# A Nanobody Against a Cytidylyltransferase: Reading the Interface Residue by Residue

## The target and its site

The target is 2-C-methyl-D-erythritol 4-phosphate cytidylyltransferase from an unclassified Paraburkholderia; the chain shown may be one domain of it. The enzyme belongs to the pathway by which many bacteria make isoprenoid precursors.

Target sequence: MTRRLFALIPCAGTGSRSGSALPKQYRTLAGRALLHYTLAAFDALSEFAQTLVVISPDDPHFDARRFSGLRFAVSRCGGASRQASVLTGLMQLVEFGATDADWVLVHDAAR

The site combines strand segments (Ala49 to Leu52 and Ala73 to Ser75), helix residues (Ala64, Phe67, Gln92, Glu95) and loop residues (among them Phe48, Phe62, Leu70 to Phe72, Arg76 and Phe96). It is largely nonpolar, with exposed backbone along its strands and loops, two arginines and one acidic residue, Glu95.

The binder is a nanobody, a single antibody domain that touches its target mainly through three loops. Both chains are numbered sequentially, not by an antibody scheme.

Starting binder sequence: EVQLVESGGGVVQPGGSLRLSCVASRITSDINLMAWYRQTPGNQRDWLATIDSGGRILYADSVKGRFTVSRDNAKNTVYLQMNSLRPEDTALYYCRDLTYQYWGQGTLVTVSS

Predicted structure:
Amino acid sequence: MTRRLFALIPCAGTGSRSGSALPKQYRTLAGRALLHYTLAAFDALSEFAQTLVVISPDDPHFDARRFSGLRFAVSRCGGASRQASVLTGLMQLVEFGATDADWVLVHDAAR
Amino acid sequence: EVQLVESGGGVVQPGGSLRLSCVASRITSDINLMAWYRQTPGNQRDWLATIDSGGRILYADSVKGRFTVSRDNAKNTVYLQMNSLRPEDTALYYCRDLTYQYWGQGTLVTVSS
Repeated sequence: MTRRLFALIPCAGTGSRSGSALPKQYRTLAGRALLHYTLAAFDALSEFAQTLVVISPDDPHFDARRFSGLRFAVSRCGGASRQASVLTGLMQLVEFGATDADWVLVHDAAR
Repeated sequence: EVQLVESGGGVVQPGGSLRLSCVASRITSDINLMAWYRQTPGNQRDWLATIDSGGRILYADSVKGRFTVSRDNAKNTVYLQMNSLRPEDTALYYCRDLTYQYWGQGTLVTVSS
């Protein structure tokens, strides 16, 4: 039995109430989306077996091709709250091979 | 959209080997993170292994040492090499795109003496 570390990045809360065109995680810094830097940080850490990004079911901004070469999975299972998105994301990690012996780090997309 | 097609299943005797292939069509699938699963009748799908675009692999304990995953990015193909097959390895084998959560239709492996 191995104990593994998974990263879970809830990205369904956009902050895009009618006045905001682009959620924070998709805003750019030095030509890359902020989400790119978060994914790259986890990809660089050999301790992390897998990283799961949870986006809203109808997220119009996410494009996995912009993050090509980085190791992550995406699920359009995000809910109305960060808590709901974390819950559904944890359920998705089980389908991914996570067990109750594994550790999950919940990390914001734009930090 | 992604279309995943598994092939290479068949009938083999215990101790034998098979190599499964999973070909991904559509550029939008972007073969980043792929996984192999298997399913016996009446049971849920069991995760076997995951491979990323850079070739890093995780294996389930149940198959570690007997199964090997590899990929050929130029062909958008992931492989599952199964060695030392046992009757309990009899199952329908699926590949899955974990980035977009697509499944293939599966390929049947029967290990029978």

No nanobody described here has been made or tested: the structures and the effects on binding are all computed.

In the starting model, the binder's first loop sets Leu33 against the target's Phe72, Ala73 and Phe96, while Asn32 hydrogen-bonds to the backbone of Leu70. In the second loop, Asp52 forms a salt bridge with the target's Arg71, and Arg56 lies close to that same arginine despite the like charge. In the third loop, Arg96 pairs with the target's Glu95, and Leu98 and Thr99 run along Val74. The framework residues Tyr37 and Trp47 add contacts near Glu95 and Phe96.

## The first and third loops over the nonpolar patch

Trial 1 puts arginine in place of Thr28 and histidine in place of Thr99. As a result of these two mutations, predicted affinity toward the target is neither gained nor lost, and the starting design remains the running best. Thr28 has only a marginal contact with the target's Arg65, and Arg28 finds no steady one. Thr99 gives up its side-chain hydrogen bond to the backbone of Phe72 and its backbone pairing with Val74; His99 instead rests against Ser68 and Phe72. Perhaps the ring's new surface contact offsets the lost hydrogen bonds.

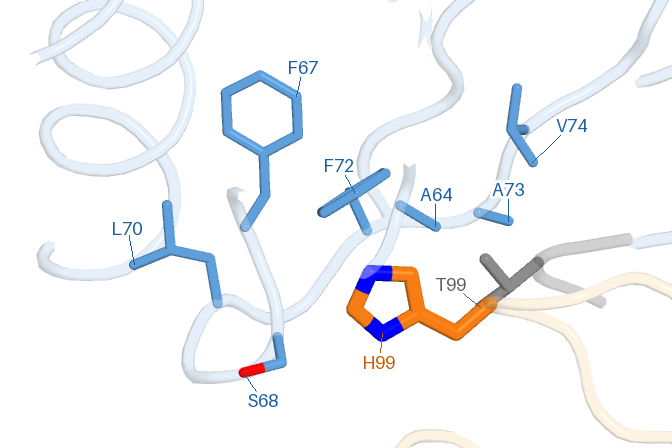
Histidine in place of Thr99 near the target's Ser68, Phe72 and Val74, with the old side chain in gray, the new one in orange and the target's residues in blue. Dashes in these pictures mark polar contacts in a single prediction; some don't hold up in repeat predictions, and the text doesn't count them.

Trial 2 brings leucine in place of Asn32, phenylalanine in place of Leu33 and histidine in place of Gln101. It seems that this variant is predicted to bind the target more strongly than the running best, and it becomes the new one. Asn32 loses its hydrogen bond to the backbone of Leu70, but Leu32 nestles among the target's Phe62, Ala64 and Val74. Phe33 keeps Ala73 and Phe96 and exchanges Phe72 for Leu52. His101 hydrogen-bonds to Ser75 and touches Gln92. Nearby, the binder's Ser53 now hydrogen-bonds to Phe72. A likely reason is that nonpolar side chains suit this nonpolar patch, though the three mutations are not separated.

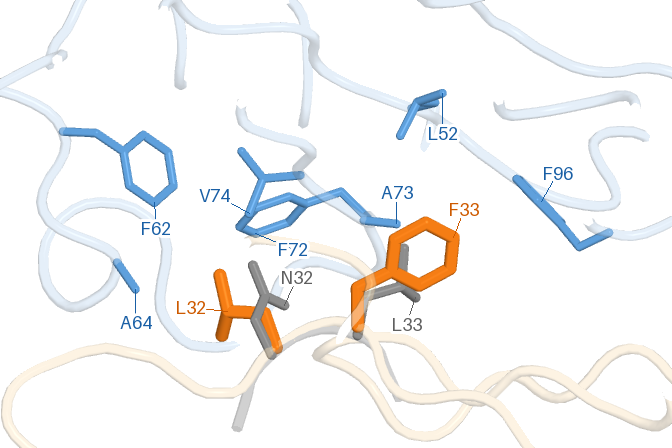
Leucine in place of Asn32 and phenylalanine in place of Leu33 beside the target's Phe62, Ala64, Ala73 and Phe96, with the old binder laid onto the new pose.

Trial 3 combines tyrosine in place of Phe33, tryptophan in place of Ser53 and arginine in place of Thr99. If you make these mutations in this binder, predicted binding to the target goes down, so they are not kept. The whole binder shifts. Ser53 had hydrogen-bonded to the backbone of Leu70 and Phe72; Trp53 spreads over Ser68 to Arg71 instead. Tyr33 touches Phe72 and Ala73 but no longer Leu52 or Phe96. Arg99 gains hydrogen bonds to the backbone of Leu70 and Phe72, yet Arg56 loses its own to Arg71. The bulk of tryptophan where a small serine fitted may drive the shift.

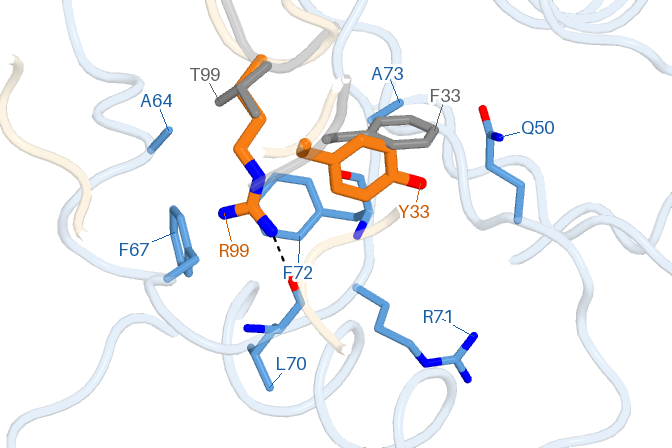
Tyrosine in place of Phe33 and arginine in place of Thr99 near the target's Leu70, Phe72 and Ala73, with the old binder laid onto the new pose.

## The second loop and the charged pairs

Trial 4 tests phenylalanine in place of Leu32, proline in place of Thr50 and tyrosine in place of Leu58. As a result of these mutations, much of the predicted affinity toward the target is lost, and the running best stands. The model does not place this variant reliably, so only the old contacts can be read. Leu32 lies among Phe62, Ala64 and Val74; Thr50 just reaches Gln50 and Phe96; Leu58 rests on the target's Phe6. Proline's rigid ring may disturb the second loop, but any of the three could be responsible.

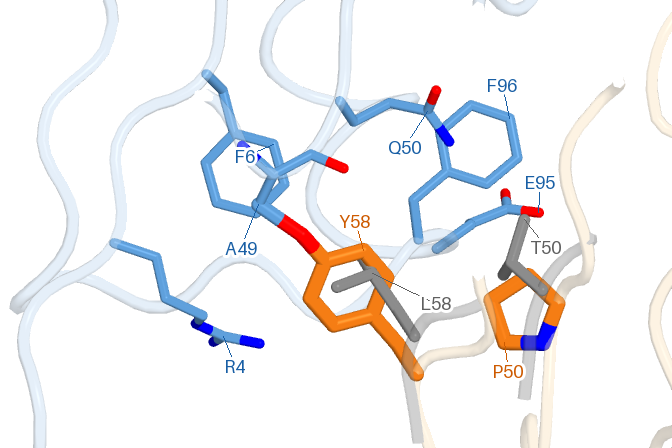
Proline in place of Thr50 and tyrosine in place of Leu58 near the target's Phe6, Ala49, Gln50 and Phe96.

Trial 5 sets tyrosine in place of Arg56 and asparagine in place of Arg96. It seems that this variant is predicted to bind the target less strongly than the running best, which is retained. Arg56 had hydrogen-bonded to the backbone of Phe48, Ala49 and Arg71; Tyr56 keeps only packing against Arg71. Arg96 had held a salt bridge with the target's Glu95, and Asn96 makes no steady contact. Contacts also thin out at Phe33, Leu98 and Thr99. A probable factor is that neutral asparagine cannot answer the charge of Glu95.

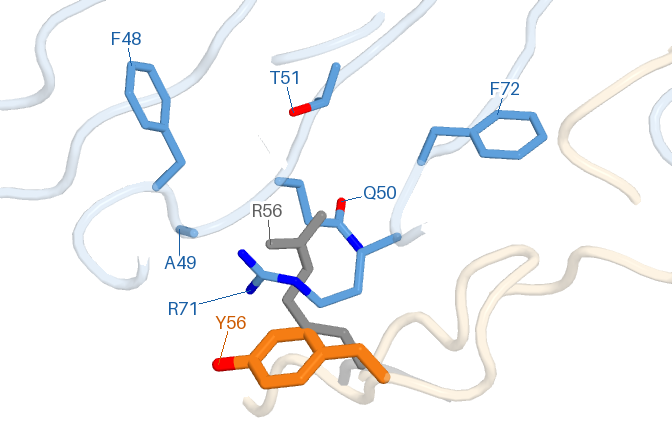
Tyrosine in place of Arg56 near the target's Phe48, Ala49 and Arg71.

Trial 6 has valine in place of Arg56, tryptophan in place of Thr99 and aspartate in place of Tyr100. If you make these mutations in this binder, predicted binding to the target goes down sharply, and none is carried forward. No dependable placement emerges for the new side chains. At stake are Arg56's hydrogen bonds to the target's backbone, Thr99's hydrogen bond to the backbone of Val74, and Tyr100's contact and hydrogen bond with Arg76. Valine's side chain cannot hydrogen-bond, which may explain part of the fall.

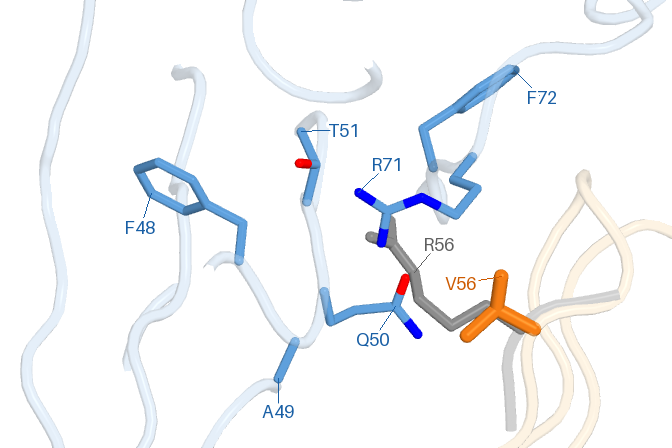
Valine in place of Arg56 near the target's Phe48, Ala49 and Arg71.

## The loop tips and their neighbors

Trial 7 returns tyrosine in place of Phe33, now with phenylalanine in place of Tyr100. As a result of this pair, predicted affinity toward the target is lost, and the running best does not change. Tyr33 still touches Ala73 and Phe96 but not Leu52. Phe100 still lies against Arg76 but lacks the hydrogen bond that Tyr100 made there. Tyr33's hydroxyl may be poorly suited to such nonpolar neighbors, although the loss at position 100 could matter as much.

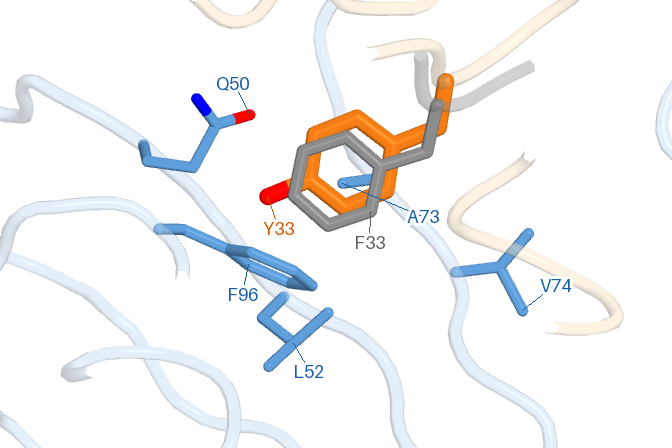
Tyrosine in place of Phe33 near the target's Leu52, Ala73 and Phe96.

Trial 8 introduces methionine in place of Asp30 and glutamine in place of Gly54. It seems that this variant is predicted to bind the target far less strongly than the running best, so both mutations are dropped. The old contacts are slim: Asp30 only grazes Phe62 and Ala64, and Gly54 only grazes Leu70 and Arg71. They do not account for so large a fall, and the variant's own pose is uncertain. Glutamine may crowd a spot where glycine has no side chain at all.

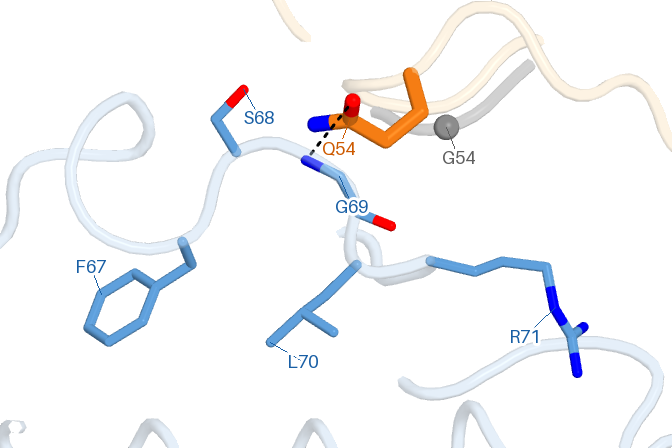
Glutamine in place of Gly54 near the target's Leu70 and Arg71.

Trial 9 pairs phenylalanine in place of Asp30 with aspartate in place of Ser53. If you make these mutations in this binder, predicted binding to the target drops heavily, and the earlier design is kept. Ser53 is well used: its side chain hydrogen-bonds to the backbone of Leu70 and Phe72, its own backbone pairs with Phe72, and it packs there too. What replaces this cannot be read from the uncertain model. A charged side chain may fit badly where a small neutral one worked, but Phe30 changes at the same time.

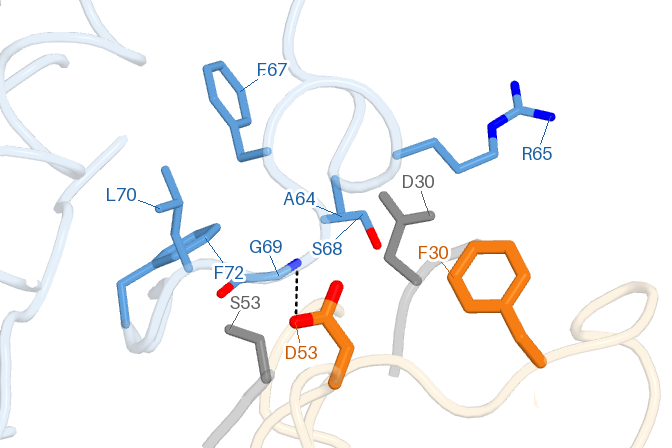
Phenylalanine in place of Asp30 and aspartate in place of Ser53 near the target's Ala64, Leu70 and Phe72.

Trial 10 places aspartate in place of Leu32, tryptophan in place of Ser53 and tyrosine in place of Arg96. As a result, predicted affinity toward the target is largely lost, and the running best holds. These mutations remove Leu32 from its nonpolar neighbors, Ser53 from the backbone of Leu70 and Phe72, and Arg96 from its salt bridge with Glu95. The new arrangement is not modeled with confidence. A negative charge among Phe62, Ala64 and Val74 is a plausible cost, alongside the other two changes.

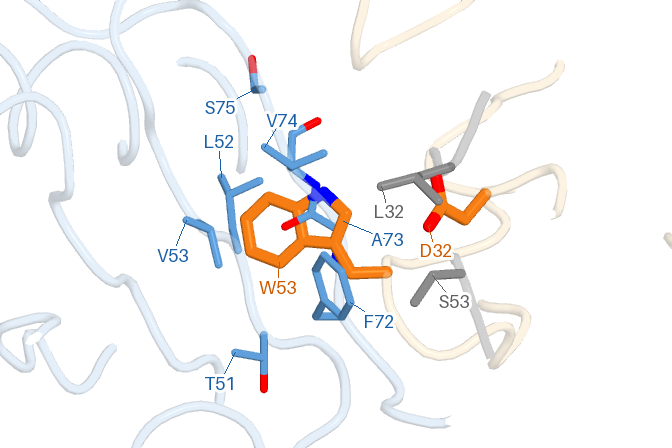
Aspartate in place of Leu32 and tryptophan in place of Ser53 near the target's Phe72, Ala73 and Val74, with the variant laid onto the earlier design's pose.

Trial 11 unites aspartate in place of Ser53, arginine in place of Leu98 and phenylalanine in place of Tyr100. It seems that this variant is predicted to bind the target much less strongly than the running best, and it is set aside. Besides Ser53's hydrogen bonds, the old interface has the backbone of Leu98 hydrogen-bonding to Ser75 and Tyr100 hydrogen-bonding to Arg76. Phenylalanine cannot replace that last bond through its side chain. With no trustworthy pose, the three effects cannot be separated.

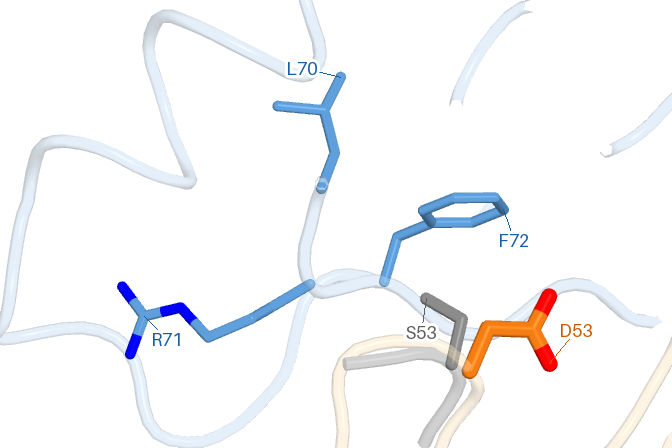
Aspartate in place of Ser53 near the target's Leu70, Arg71 and Phe72, with the variant laid onto the earlier design's pose.

Trial 12 substitutes lysine in place of Arg56 and phenylalanine in place of Leu58. If you make these mutations in this binder, predicted binding to the target goes down by a wide margin, and neither is adopted. Lysine retains the positive charge, so a change of charge cannot be the cause. It does offer fewer hydrogen bonds than arginine, which reaches the backbone of Phe48, Ala49 and Arg71; that may contribute. Leu58 touches only Phe6, and where Phe58 would settle is unclear.

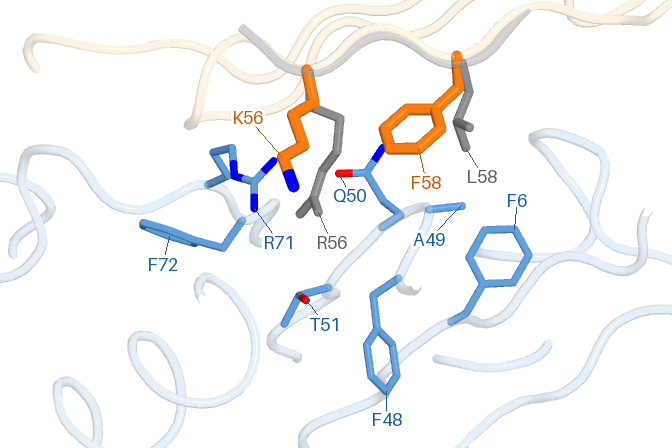
Lysine in place of Arg56 and phenylalanine in place of Leu58 near the target's Phe6, Phe48, Ala49 and Arg71, with the variant laid onto the earlier design's pose.

## The second loop's far edge and the middle of the third

Trial 13 puts asparagine in place of Leu58 and methionine in place of Leu98. As a result of these mutations, predicted affinity toward the target is gained, and the pair enters the running best. Leu58's contact with Phe6 gives way to a hydrogen bond from Asn58's side chain to the backbone of Ala49. Met98 packs against Phe96, where Leu98 had offered a backbone hydrogen bond to Ser75. Thr50 also meets Phe96, and Arg56 gains a hydrogen bond to Gln50, while Phe33 loses Leu52. Asparagine's polarity probably suits the exposed backbone, though Met98 may share the credit.

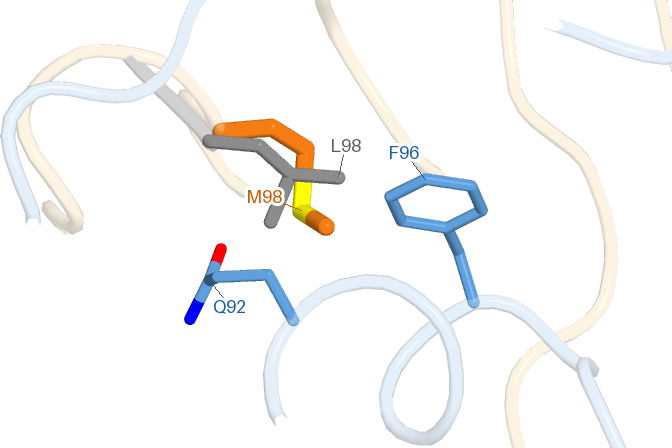
Methionine in place of Leu98 near the target's Gln92 and Phe96.

Trial 14 tries glutamate in place of Arg56 and tyrosine in place of Thr99. It seems that this variant is predicted to bind the target far less strongly than the running best, which goes on unaltered. On charge alone, glutamate might be expected to suit the target's Arg71 better than arginine does. But Arg56 also hydrogen-bonds to Gln50 and to the backbone of Phe48 and Arg71, and losing those bonds may outweigh any relief. Thr99's bonds along Val74 and Arg76 are disturbed too, and the variant's pose is unreliable.

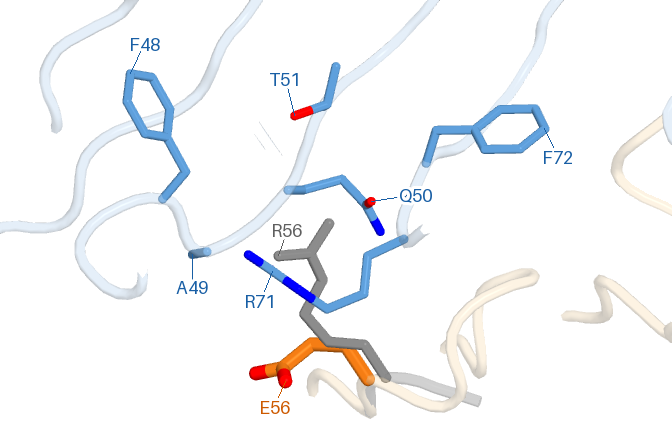
Glutamate in place of Arg56 near the target's Phe48, Gln50 and Arg71.

Trial 15 joins aspartate in place of Gly54 to glutamate in place of Tyr100. If you make these mutations in this binder, predicted binding to the target falls steeply, and both are discarded. Each acid would lie near a target arginine, Arg71 or Arg76, so simple charge attraction does not explain the result. Nor do the old contacts: Gly54 makes only a faint one, and Tyr100 now just packs against Arg76. The model offers no firm new pose to consult.

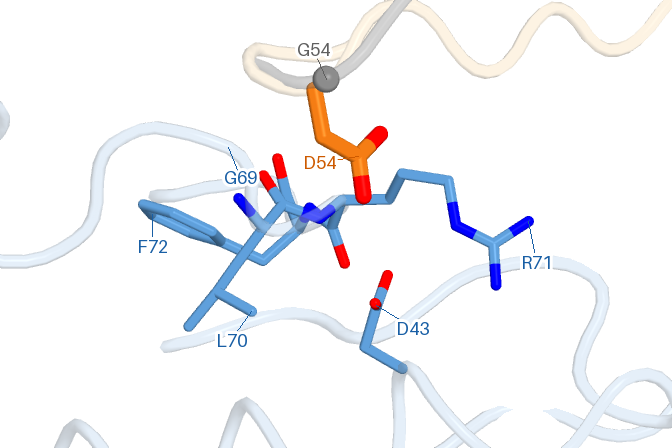
Aspartate in place of Gly54 near the target's Leu70 and Arg71, with the variant laid onto the earlier design's pose.

Trial 16 exchanges two neighbors, with asparagine in place of Asp52 and threonine in place of Ser53. As a result, predicted affinity toward the target is lost to a large degree, and the existing pair stays. Asp52 lies against Gln50, Arg71 and Phe72; Ser53 binds the backbone of Leu70 and Phe72. Both replacements are close in size to the originals, yet the model no longer settles. Asparagine lacks the negative charge that faces Arg71, a possible cause that Thr53 prevents us from isolating.

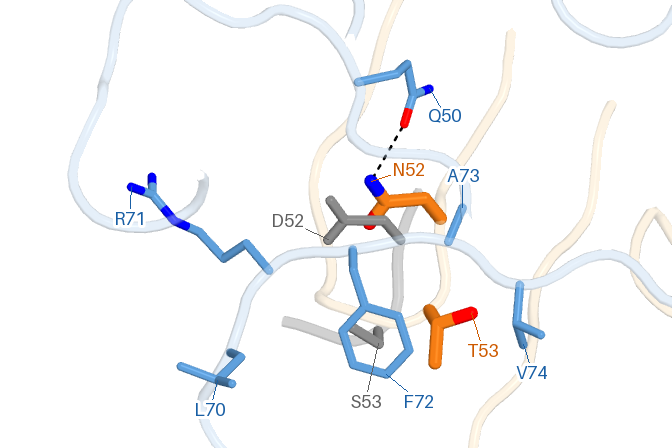
Asparagine in place of Asp52 and threonine in place of Ser53 near the target's Arg71, Phe72 and Ala73.

## From Asp30 to Tyr100

Trial 17 puts asparagine in place of Asp30 and leucine in place of Phe33. It seems that this variant is predicted to bind the target far less strongly than the running best, so Asp30 and Phe33 remain. Leu33 still touches Ala73 and Phe96, as Phe33 did. Asp30's faint contact with Ala64 disappears, and His101 leaves Gln92. These are small changes for so large a fall. Leucine's lack of an aromatic ring to set against Phe96 may be part of it.

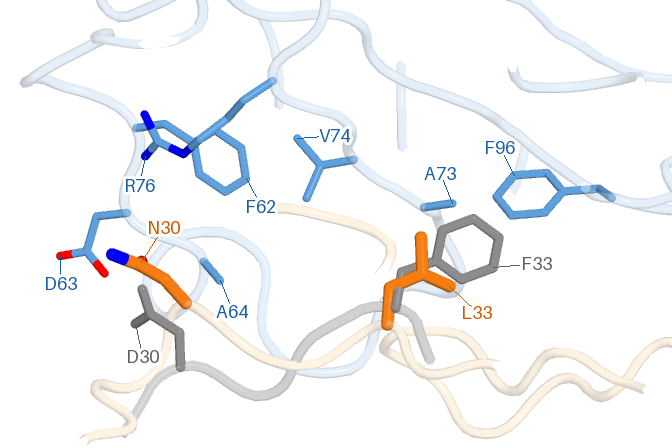
Asparagine in place of Asp30 and leucine in place of Phe33 near the target's Ala64, Ala73 and Phe96.

Trial 18 takes valine in place of Asp30, tyrosine in place of Arg56 and methionine in place of Arg96. If you make these mutations in this binder, predicted binding to the target goes down severely, and all three are rejected. The old design has Arg56 hydrogen-bonding around Phe48, Gln50 and Arg71, and Arg96 paired with Glu95. Uncharged methionine cannot keep that salt bridge, a likely contribution. The new pose is too uncertain to show more.

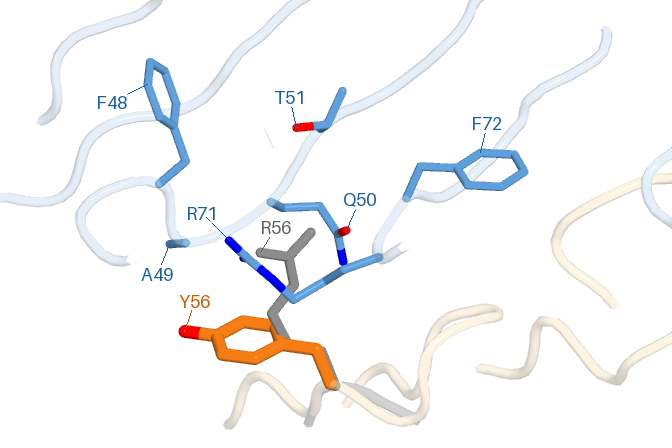
Tyrosine in place of Arg56 near the target's Phe48, Gln50 and Arg71.

Trial 19 places asparagine in place of Ser53 and arginine in place of Tyr100. As a result of these mutations, predicted affinity toward the target is gained, and both are carried forward. Asn53 keeps the side-chain hydrogen bond to the backbone of Leu70, the backbone pairing with Phe72 and the packing there. Arg100 hardly meets Arg76, whose charge it shares. Asp52 gains Ala73, but Arg56 loses Gln50 and His101 loses Gln92. The contacts do not clearly explain the gain, nor say which mutation brings it.

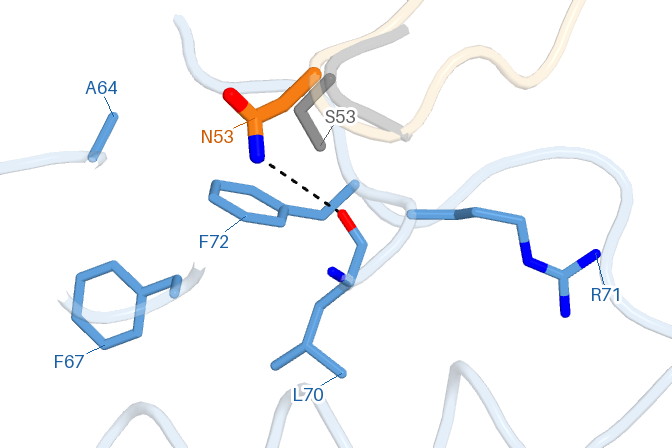
Asparagine in place of Ser53 near the target's Leu70, Arg71 and Phe72.

This last running best is the overall best, predicted to bind far more strongly than the starting design, with a confidently modeled interface.

Final binder sequence: EVQLVESGGGVVQPGGSLRLSCVASRITSDILFMAWYRQTPGNQRDWLATIDNGGRINYADSVKGRFTVSRDNAKNTVYLQMNSLRPEDTALYYCRDMTRHYWGQGTLVTVSS

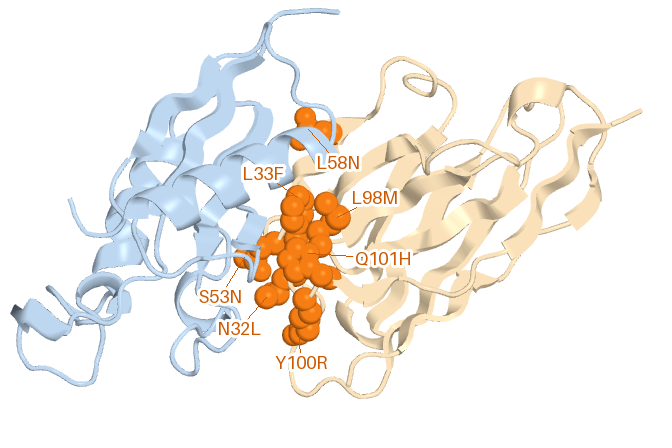
The whole final complex, with the target in pale blue, the binder in pale orange and the side chains that differ from the start as orange spheres.

## What this target wants from a binder

The predictions favor a nonpolar first loop. Leucine at 32 and phenylalanine at 33 face Ala64, Ala73, Val74 and Phe96. Aspartate or phenylalanine at 32, and tyrosine or leucine at 33, appear only in weaker variants, always with other mutations. Asp30 is best left alone: all four of its replacements accompany large losses, though its contacts do not show why.

In the second loop, the predictions favor side chains that hydrogen-bond to exposed backbone. Asparagine serves at 53, near Leu70 and Phe72, and at 58, near Ala49. Tryptophan, aspartate and threonine at 53, and aromatic residues at 58, come with losses. Arg56 is worth keeping despite the nearby Arg71, since tyrosine, valine, lysine and glutamate all appear in weaker variants. Asp52 and Gly54 also look best unchanged, on thinner evidence.

In the third loop, a positive charge at 96 answers Glu95; asparagine, tyrosine and methionine there all accompany losses. Methionine at 98 suits Phe96, whereas arginine appears in a much weaker variant. Threonine at 99 holds the backbone of Val74 and Arg76; histidine is tolerated in the starting design, but larger changes come with losses. Histidine at 101 reaches Ser75. Position 100 is the least clear: arginine is in the best design, while acids and phenylalanine occur only in weaker ones.

Above all, the predictions favor avoiding charge among the nonpolar contacts, bulk where the second loop meets backbone, and the loss of either binder arginine, 56 or 96. Because every trial combines mutations, these remain preferences to test one at a time.